Student: One residue on the target stands out to me: a tyrosine, whose side chain has both a greasy ring and a polar hydroxyl. The target is a cupin domain-containing protein, and the binder is a nanobody. Here are the two chains.
Target: MDLLQGDDVLDDVLFVSLEEVCESEPFSGFKVRFVHTRFMTLAYWQVGAGSVLPVHRHPHEQVMNVVKGKFELTIENATRRLESGVVAVIPPDAEHYGRAITDCFIIDVFYPIREDLV
Starting nanobody: EVQLVESGGGLVQPGGSLRLSCAASGFTLRGATAAWFRQAPGKEREFVAESQFGGSPKYGASVVGRFTMSRDDSKNTVYLQMNSLRAEDTAVYYCAARVASPSLKLTDYWGQGTLVTVSS

This is the structural model for those sequences.
């Protein structure tokens, strides 16, 4: 009787249960689970109201989707309040920072893979 | 490329006032936690004040009620207004800022410091 584990086929068809993904908290109030594919990184954030995303930049393009809640994001000199239905595209190396107005659930997509987080 | 430059230090009499400035370059200060620390000769570095994006300033117990931290985001600068100065406030005052690295680690940057001397 052979049993294949999902981890053994990571570069093929893959199903991931987020409940089984390790959670970390790189910034106070920003809890995250990462899913790394061959080409992309997805970040699944649970963010507490009032939590501050400190200013930073990275070479990866980032697409931020606020699925639930309201989040104020500044990219370079442009500030927007994000909520469901608004997608933020953060260009490579663009400085960004923000603050959660409410509790948020956020899905970030990075291209290429965030090897610095693997 | 990231720099913090303090200014405004000097000699002042007890009971006097002094305003320190810290100009930041290489990052947007509004998105960072900025702080003031001080170090008197032969003593450990002491927390003075901090300002977070979206929050009210916080102060060390030895300075609360006498010092006020503020900022001008349009000039990328933070200030420390020091009132009712005492001899024990004599120290080198350092500006610091905390920003995130690309690898999601917090990195602290420090200025070179400005000397404040409170003496009759």
């Amino acid at each position: 009787m052979d049993l294949l584990q999902g981890d053994d086929v990571l570069d093929d068809v893959l199903f991931v249960s987020l409940e089984e993904v390790c959670e970390s908290e790189p910034f106070s109030g920003f809890k995250v689970r990462f899913v790394h594919t061959r080409f992309m990184t997805l970040a699944y954030w649970q963010v507490g109201a009032g939590s501050v995303l400190p200013v930073h930049r990275h070479p990866h393009e980032q697409v931020m989707n606020v699925v639930k809640g309201k989040f104020e994001l500044t990219i370079e000199n442009a500030t927007r309040r994000l909520e469901s239905g608004v997608v933020a595209v953060i260009p490579p190396d663009a400085e960004h920072y923000g603050r959660a107005i409410t509790d948020c659930f956020i899905i970030d997509v990075f291209y290429p893979i965030r090897e610095d987080l693997v | 490329e990231v720099q913090l430059v303090e200014s405004g230090g000097g000699l002042v009499q007890p009971g006097g006032s002094l305003r320190l400035s810290c100009a930041a370059s290489g990052f947007t200060l509004r998105g960072a936690t900025a702080a003031w620390f001080r170090q008197a000769p032969g003593k450990e570095r002491e927390f003075v004040a901090e300002s977070q994006f979206g929050g009210s300033p916080k102060y060390g117990a030895s300075v609360v009620g006498r010092f006020t931290m503020s900022r001008d985001d349009s000039k990328n600068t933070v200030y420390l207004q020091m009132n009712s100065l005492r001899a024990e406030d004599t120290a080198v005052y350092y500006c610091a800022a905390r920003v995130a690295s690309p690898s999601l680690k917090l990195t602290d940057y420090w200025g070179q410091g400005t000397l404040v001397t409170v003496s009759s």
How does the starting design meet that tyrosine?

Tutor: It is the target's Tyr97, counting straight along the chain, as we do for the nanobody too. In the model, the binder's Arg30 hydrogen-bonds to it and lies against it, and the binder's Phe53 covers it along with the target's Val52, Gly98 and Arg99. The third loop, CDR3, reaches a greasier area around the target's Phe27 and Pro54. Everything we say about binding here comes from computed structures, not from experiments.

Student: Start beside Arg30, in CDR1. Does lysine in place of Gly31 favour binding or disfavour it?

Tutor: It is predicted to disfavour it, so the starting design stays the current lead. Gly31 pairs backbone to backbone with the target's Val55. With lysine, the model finds no placement it trusts. Perhaps a long, charged side chain is hard to house here.

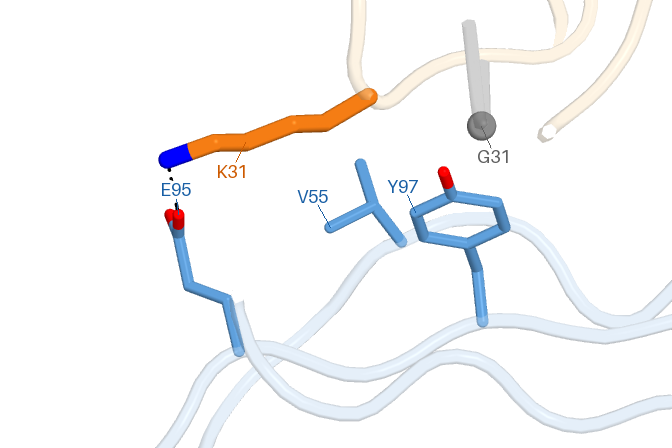
Lysine in place of Gly31, near the target's Val55, Glu95 and Tyr97 (old side chain gray, new one orange, target residues blue). Each close-up shows one of several predicted models, with close polar atoms joined by dashes; the discussion ignores those that don't recur across predictions.

Student: Now isoleucine in place of Phe27, also in CDR1. How does that design bind compared with the current lead?

Tutor: More weakly, by prediction, and the lead is unchanged. The binder's Phe27 only grazes the target's Val55 and Glu95, yet the isoleucine design has no dependable pose. Such slight contacts don't explain the loss. The ring may matter more to the loop itself, but that is a guess.

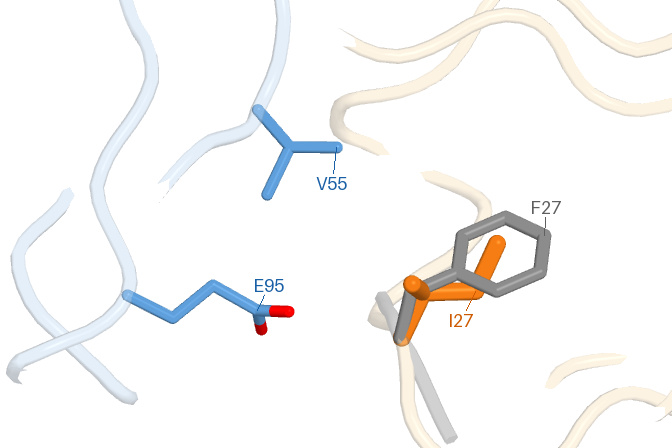
Isoleucine in place of the binder's Phe27, near the target's Val55 and Glu95.

Student: Back to position 31. Is the design a worse binder with leucine in place of Gly31?

Tutor: Yes, it is predicted to bind worse, and the lead stays. Glycine's backbone pairing with Val55 is no longer reliably modelled. Leucine has no charge, so charge can't be the whole problem; added bulk is a likelier one.

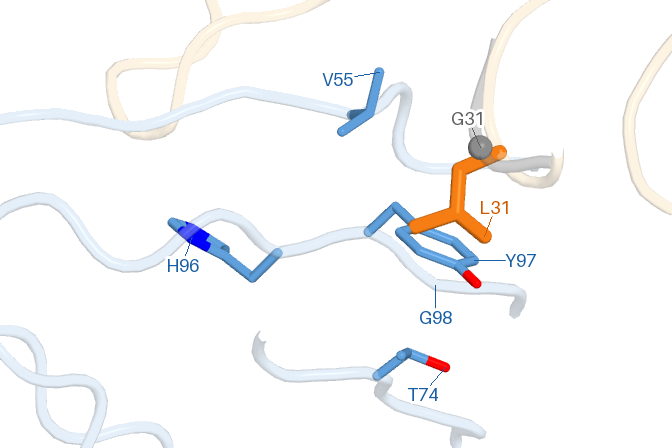
Leucine in place of Gly31, laid onto the earlier design's pose, with the target's Val55, Thr74, His96, Tyr97 and Gly98.

Student: Over to CDR3. Does serine in place of Ala100 favour binding?

Tutor: No, the prediction disfavours it, and the lead holds. Ala100 sits against the target's Phe27, Pro54 and His56, and its backbone pairs with Val55. The serine design gives no trustworthy pose. Serine is close to alanine in size but polar, which probably suits this mostly greasy spot less well.

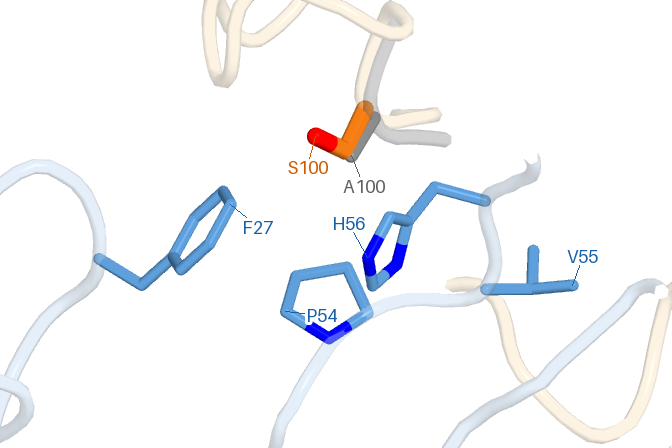
Serine in place of Ala100, near the target's Phe27, Pro54, Val55 and His56.

Student: What about glutamine in place of Gly31? How does it bind next to the current lead?

Tutor: It is expected to bind more weakly, so nothing is carried forward. Again the model can't settle the complex, and the pairing with Val55 can't be counted on. Glutamine is polar but uncharged, and it too adds a side chain where glycine has none.

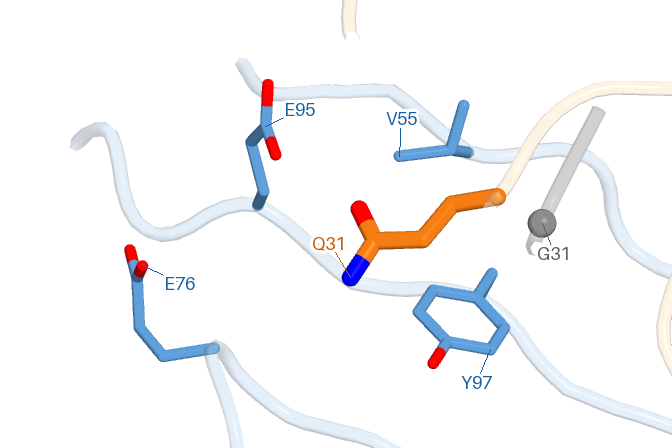
Glutamine in place of Gly31, near the target's Val55, Glu76, Glu95 and Tyr97.

Student: And an aromatic there: is tryptophan in place of Gly31 worse than the current lead?

Tutor: Yes, worse by prediction, and the lead remains. The target's Tyr97 is nearby, but a large ring at 31 yields no reliable pose. Size is again the simplest inference.

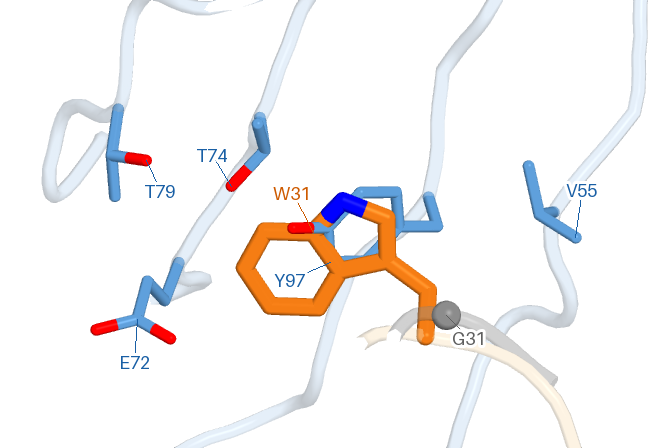
Tryptophan in place of Gly31, laid onto the earlier design's pose, with the target's Val55, Glu72, Thr74, Thr79 and Tyr97.

Student: Further along CDR3, does serine in place of Leu104 favour binding or disfavour it?

Tutor: It disfavours it, according to the model, and the lead is kept. Leu104 nestles against the target's Pro26, Phe27 and Leu117. With serine, no convincing pose emerges. A small polar side chain likely gives those greasy neighbours too little to hold.

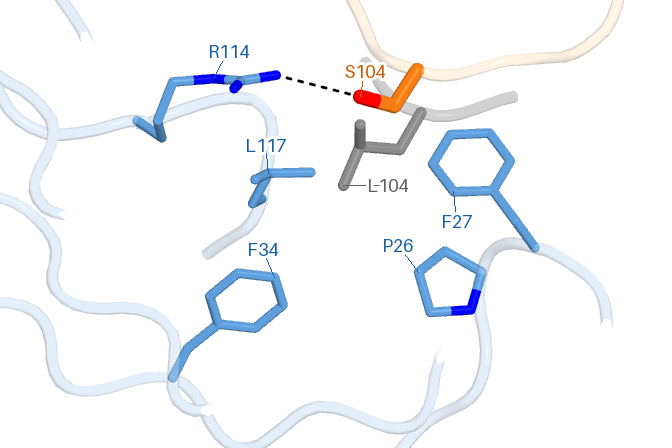
Serine in place of Leu104, near the target's Pro26, Phe27, Phe34, Arg114 and Leu117.

Student: Return to position 100, this time with leucine in place of Ala100. How does that design compare?

Tutor: It is predicted to bind more tightly, and it becomes the current lead. Leu100 keeps alanine's neighbours, Phe27, Pro54 and His56, and the backbone pairing with Val55. Elsewhere, Leu104 gains the target's Trp45 while Leu106 loses Pro54. Leucine's larger greasy surface probably helps.

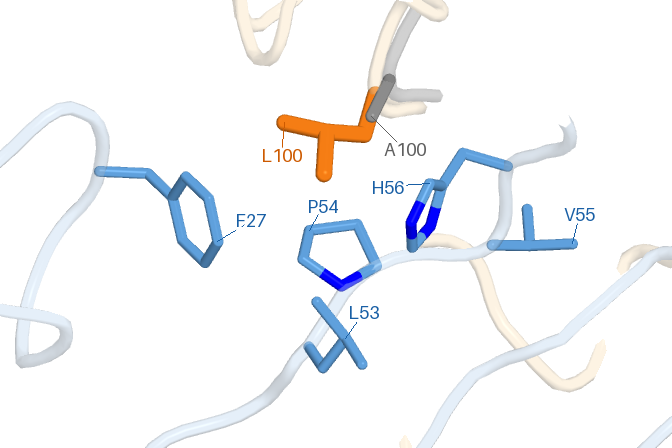
Leucine in place of Ala100, near the target's Phe27, Leu53, Pro54, Val55 and His56.

Student: With Leu100 in place, take the tyrosine's partner. Is isoleucine in place of Arg30 a worse binder than the current lead?

Tutor: Yes, it is computed to be worse, so Arg30 stays. Isoleucine still rests against the target's Tyr97, but the hydrogen bond is gone. Losing that polar link is the likely cost.

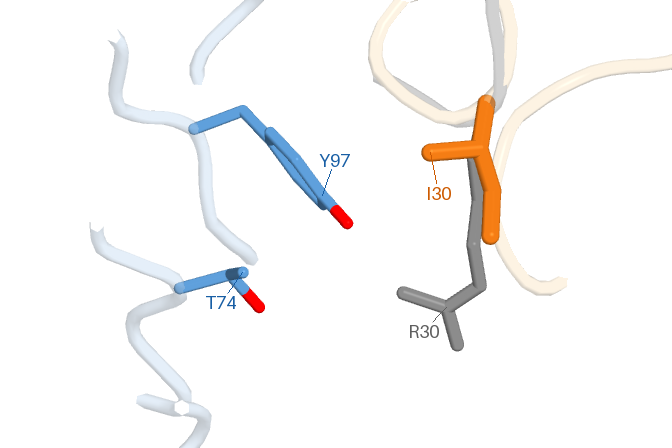
Isoleucine in place of Arg30, near the target's Thr74 and Tyr97.

Student: Does asparagine in place of the binder's Phe27 favour binding?

Tutor: It disfavours it, and by a large margin in the predictions; the lead is untouched. Phe27 has only glancing contact with the target's Val55 and Glu95, but the asparagine design loses any credible pose. Asparagine is smaller and polar, so it may not do whatever the ring does for the loop.

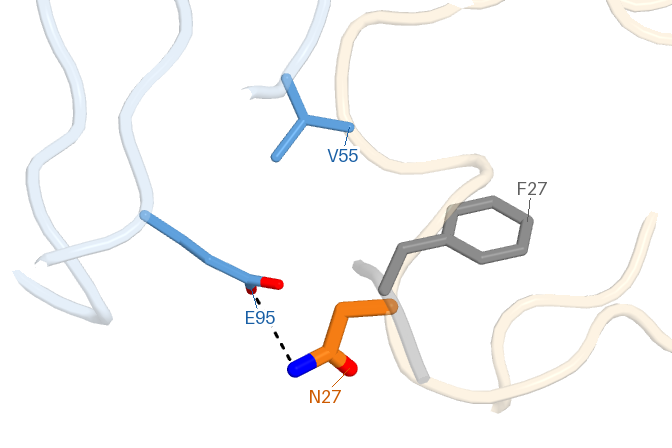
Asparagine in place of the binder's Phe27, near the target's Val55 and Glu95.

Student: Lysine in place of Gly31 was tried in the starting design. How does it bind when made in the current lead?

Tutor: Far more weakly than the lead, by prediction, so glycine stays. The backbone pairing with Val55 is once more without a reliable model. The improved CDR3 doesn't rescue a long side chain at 31.

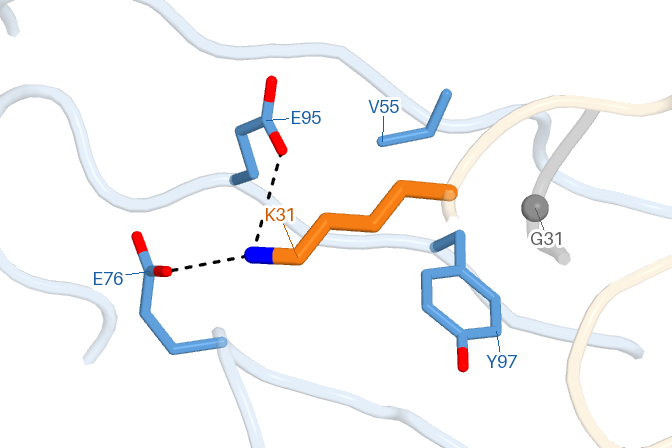
Lysine in place of Gly31 in the design carrying Leu100, near the target's Val55, Glu76, Glu95 and Tyr97.

Student: On to CDR2. Is leucine in place of the binder's Phe53 worse than the current lead?

Tutor: No, it is predicted to bind better, and it is carried forward alongside Leu100. Leu53 still covers the target's Tyr97, Gly98 and Arg99 but gives up Val52. The contact list doesn't explain a gain; perhaps the smaller greasy side chain simply fits better.

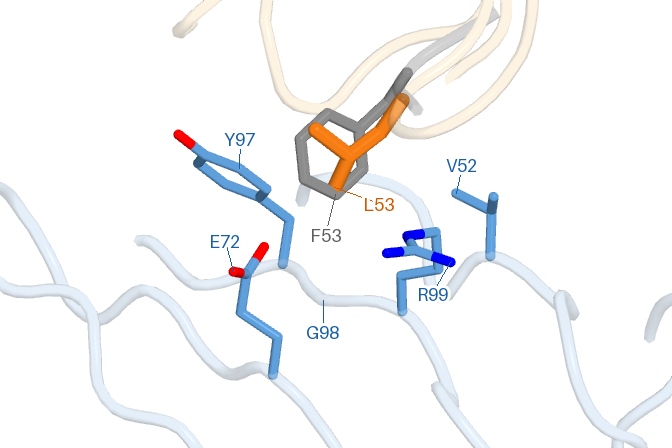
Leucine in place of the binder's Phe53, near the target's Val52, Glu72, Tyr97, Gly98 and Arg99.

Student: Does tyrosine in place of the binder's Phe27 favour binding or disfavour it? It keeps the ring.

Tutor: It strongly disfavours it in the predictions, and the lead stands. No dependable pose remains, though tyrosine differs only by a hydroxyl. So a ring alone isn't enough. The added polar group may be unwelcome, but the slight contacts with Val55 and Glu95 can't tell us why.

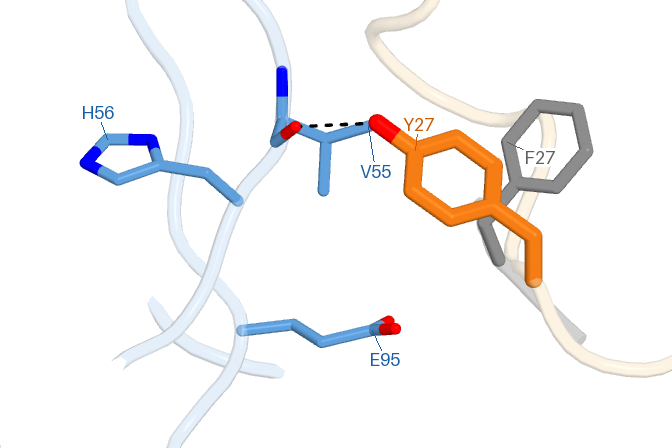
Tyrosine in place of the binder's Phe27, near the target's Val55, His56 and Glu95.

Student: Next to Leu53, how does phenylalanine in place of Gln52 bind compared with the lead?

Tutor: More weakly, the model suggests, so Gln52 is retained. Glutamine has only a light touch on the target's Val52, and phenylalanine has no lasting contact with the target at all. A big greasy ring with nothing to cover is a plausible drawback.

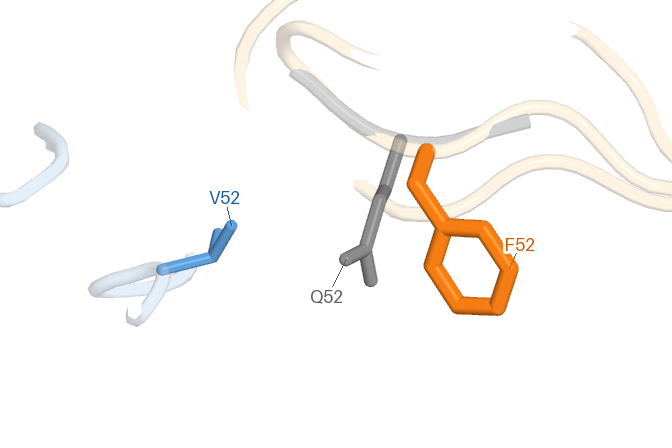
Phenylalanine in place of Gln52, near the target's Val52.

Student: In CDR3, is serine in place of Pro102 a worse binder than the current lead?

Tutor: No, it is predicted to bind about the same, and the lead keeps its proline. Both residues make a backbone hydrogen bond to the target's Arg114. Since that link doesn't rely on the side chain, the tie makes sense.

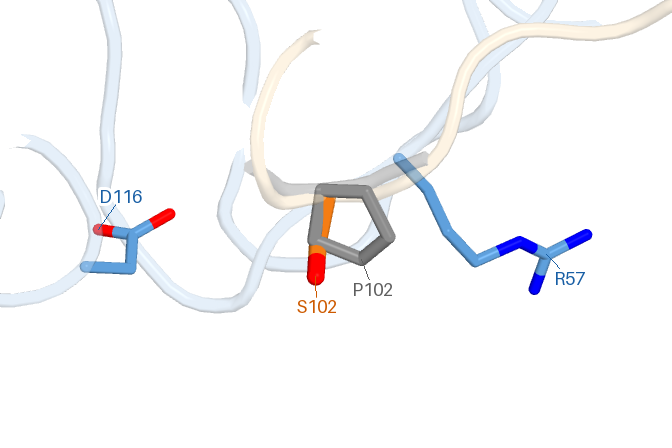
Serine in place of Pro102, near the target's Arg57 and Asp116.

Student: Does methionine in place of Leu100 favour binding?

Tutor: It disfavours it, by prediction, so leucine stays. Met100 keeps the same neighbours and the pairing with Val55. Elsewhere, Leu104 gains Pro26 and Leu106 gains Pro54, while Val99 loses Val55. Those changes don't clearly account for the result, though methionine's floppier chain may be a cost.

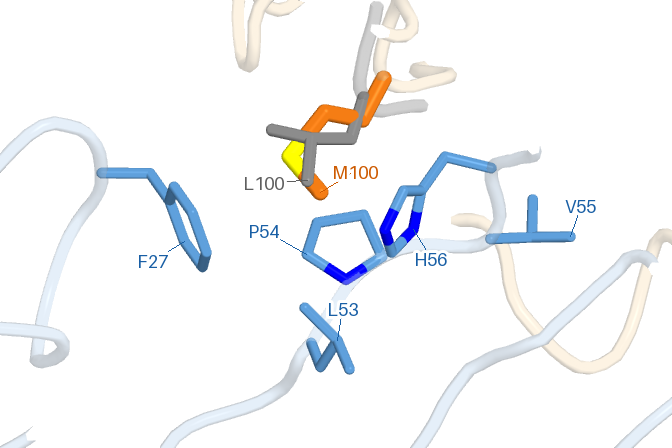
Methionine in place of Leu100, near the target's Phe27, Leu53, Pro54, Val55 and His56.

Student: And glycine in place of Ser103, between Pro102 and Leu104: how does that design bind?

Tutor: More tightly than the lead, by prediction, so it is carried forward. Ser103 has only marginal contact with the target's Asp116 and Leu117; Gly103 makes a backbone hydrogen bond to Asp116. Leu104 also gains Pro26, while Pro102 loses its bond to Arg114. Glycine's freedom from a side chain may let the loop settle differently.

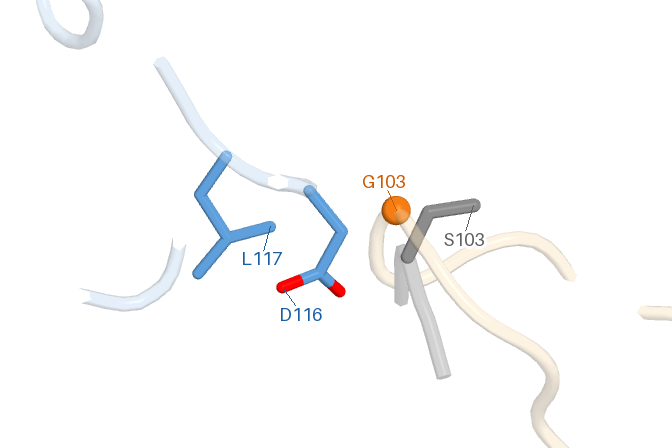
Glycine in place of Ser103, near the target's Asp116 and Leu117.

Student: So which design is the overall best?

Tutor: The one with Leu53, Leu100 and Gly103, predicted to bind far better than the starting design, with a confidently modelled interface.
Final nanobody: EVQLVESGGGLVQPGGSLRLSCAASGFTLRGATAAWFRQAPGKEREFVAESQLGGSPKYGASVVGRFTMSRDDSKNTVYLQMNSLRAEDTAVYYCAARVLSPGLKLTDYWGQGTLVTVSS

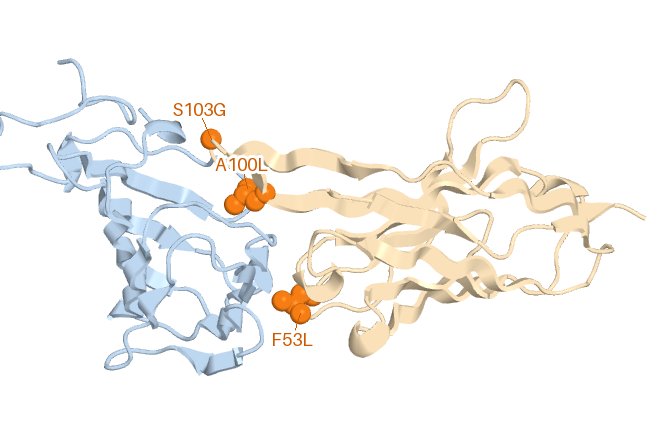
The whole final complex, target pale blue and binder pale orange, with the side chains that differ from the start as orange spheres.

Student: What, then, does this target want from a binder?

Tutor: The predictions favour three things. Around the target's Tyr97, they favour arginine at 30, which adds a hydrogen bond to the contact, and leucine over phenylalanine at 53. Beside Val55, they favour glycine at 31: lysine, leucine, glutamine and tryptophan all do worse, so avoid side chains there. Against the greasy area around Phe27, Pro54 and Leu117, they favour leucine at 100 and 104. Serine is worse at both, and methionine at 100 shows that greasiness alone isn't enough.

Student: And the positions with less contact?

Tutor: Keep phenylalanine at 27, since isoleucine, asparagine and tyrosine all fare worse, for reasons the contacts don't show. Avoid phenylalanine at 52. Position 102 tolerates serine as well as proline, at least before Gly103 arrives. Glycine is favoured over serine at 103, though no other residue is tried there. Thr28, which hydrogen-bonds to the target's Glu95, and Leu106, which rests on Phe27, are never changed, so their importance is only suggested by the model.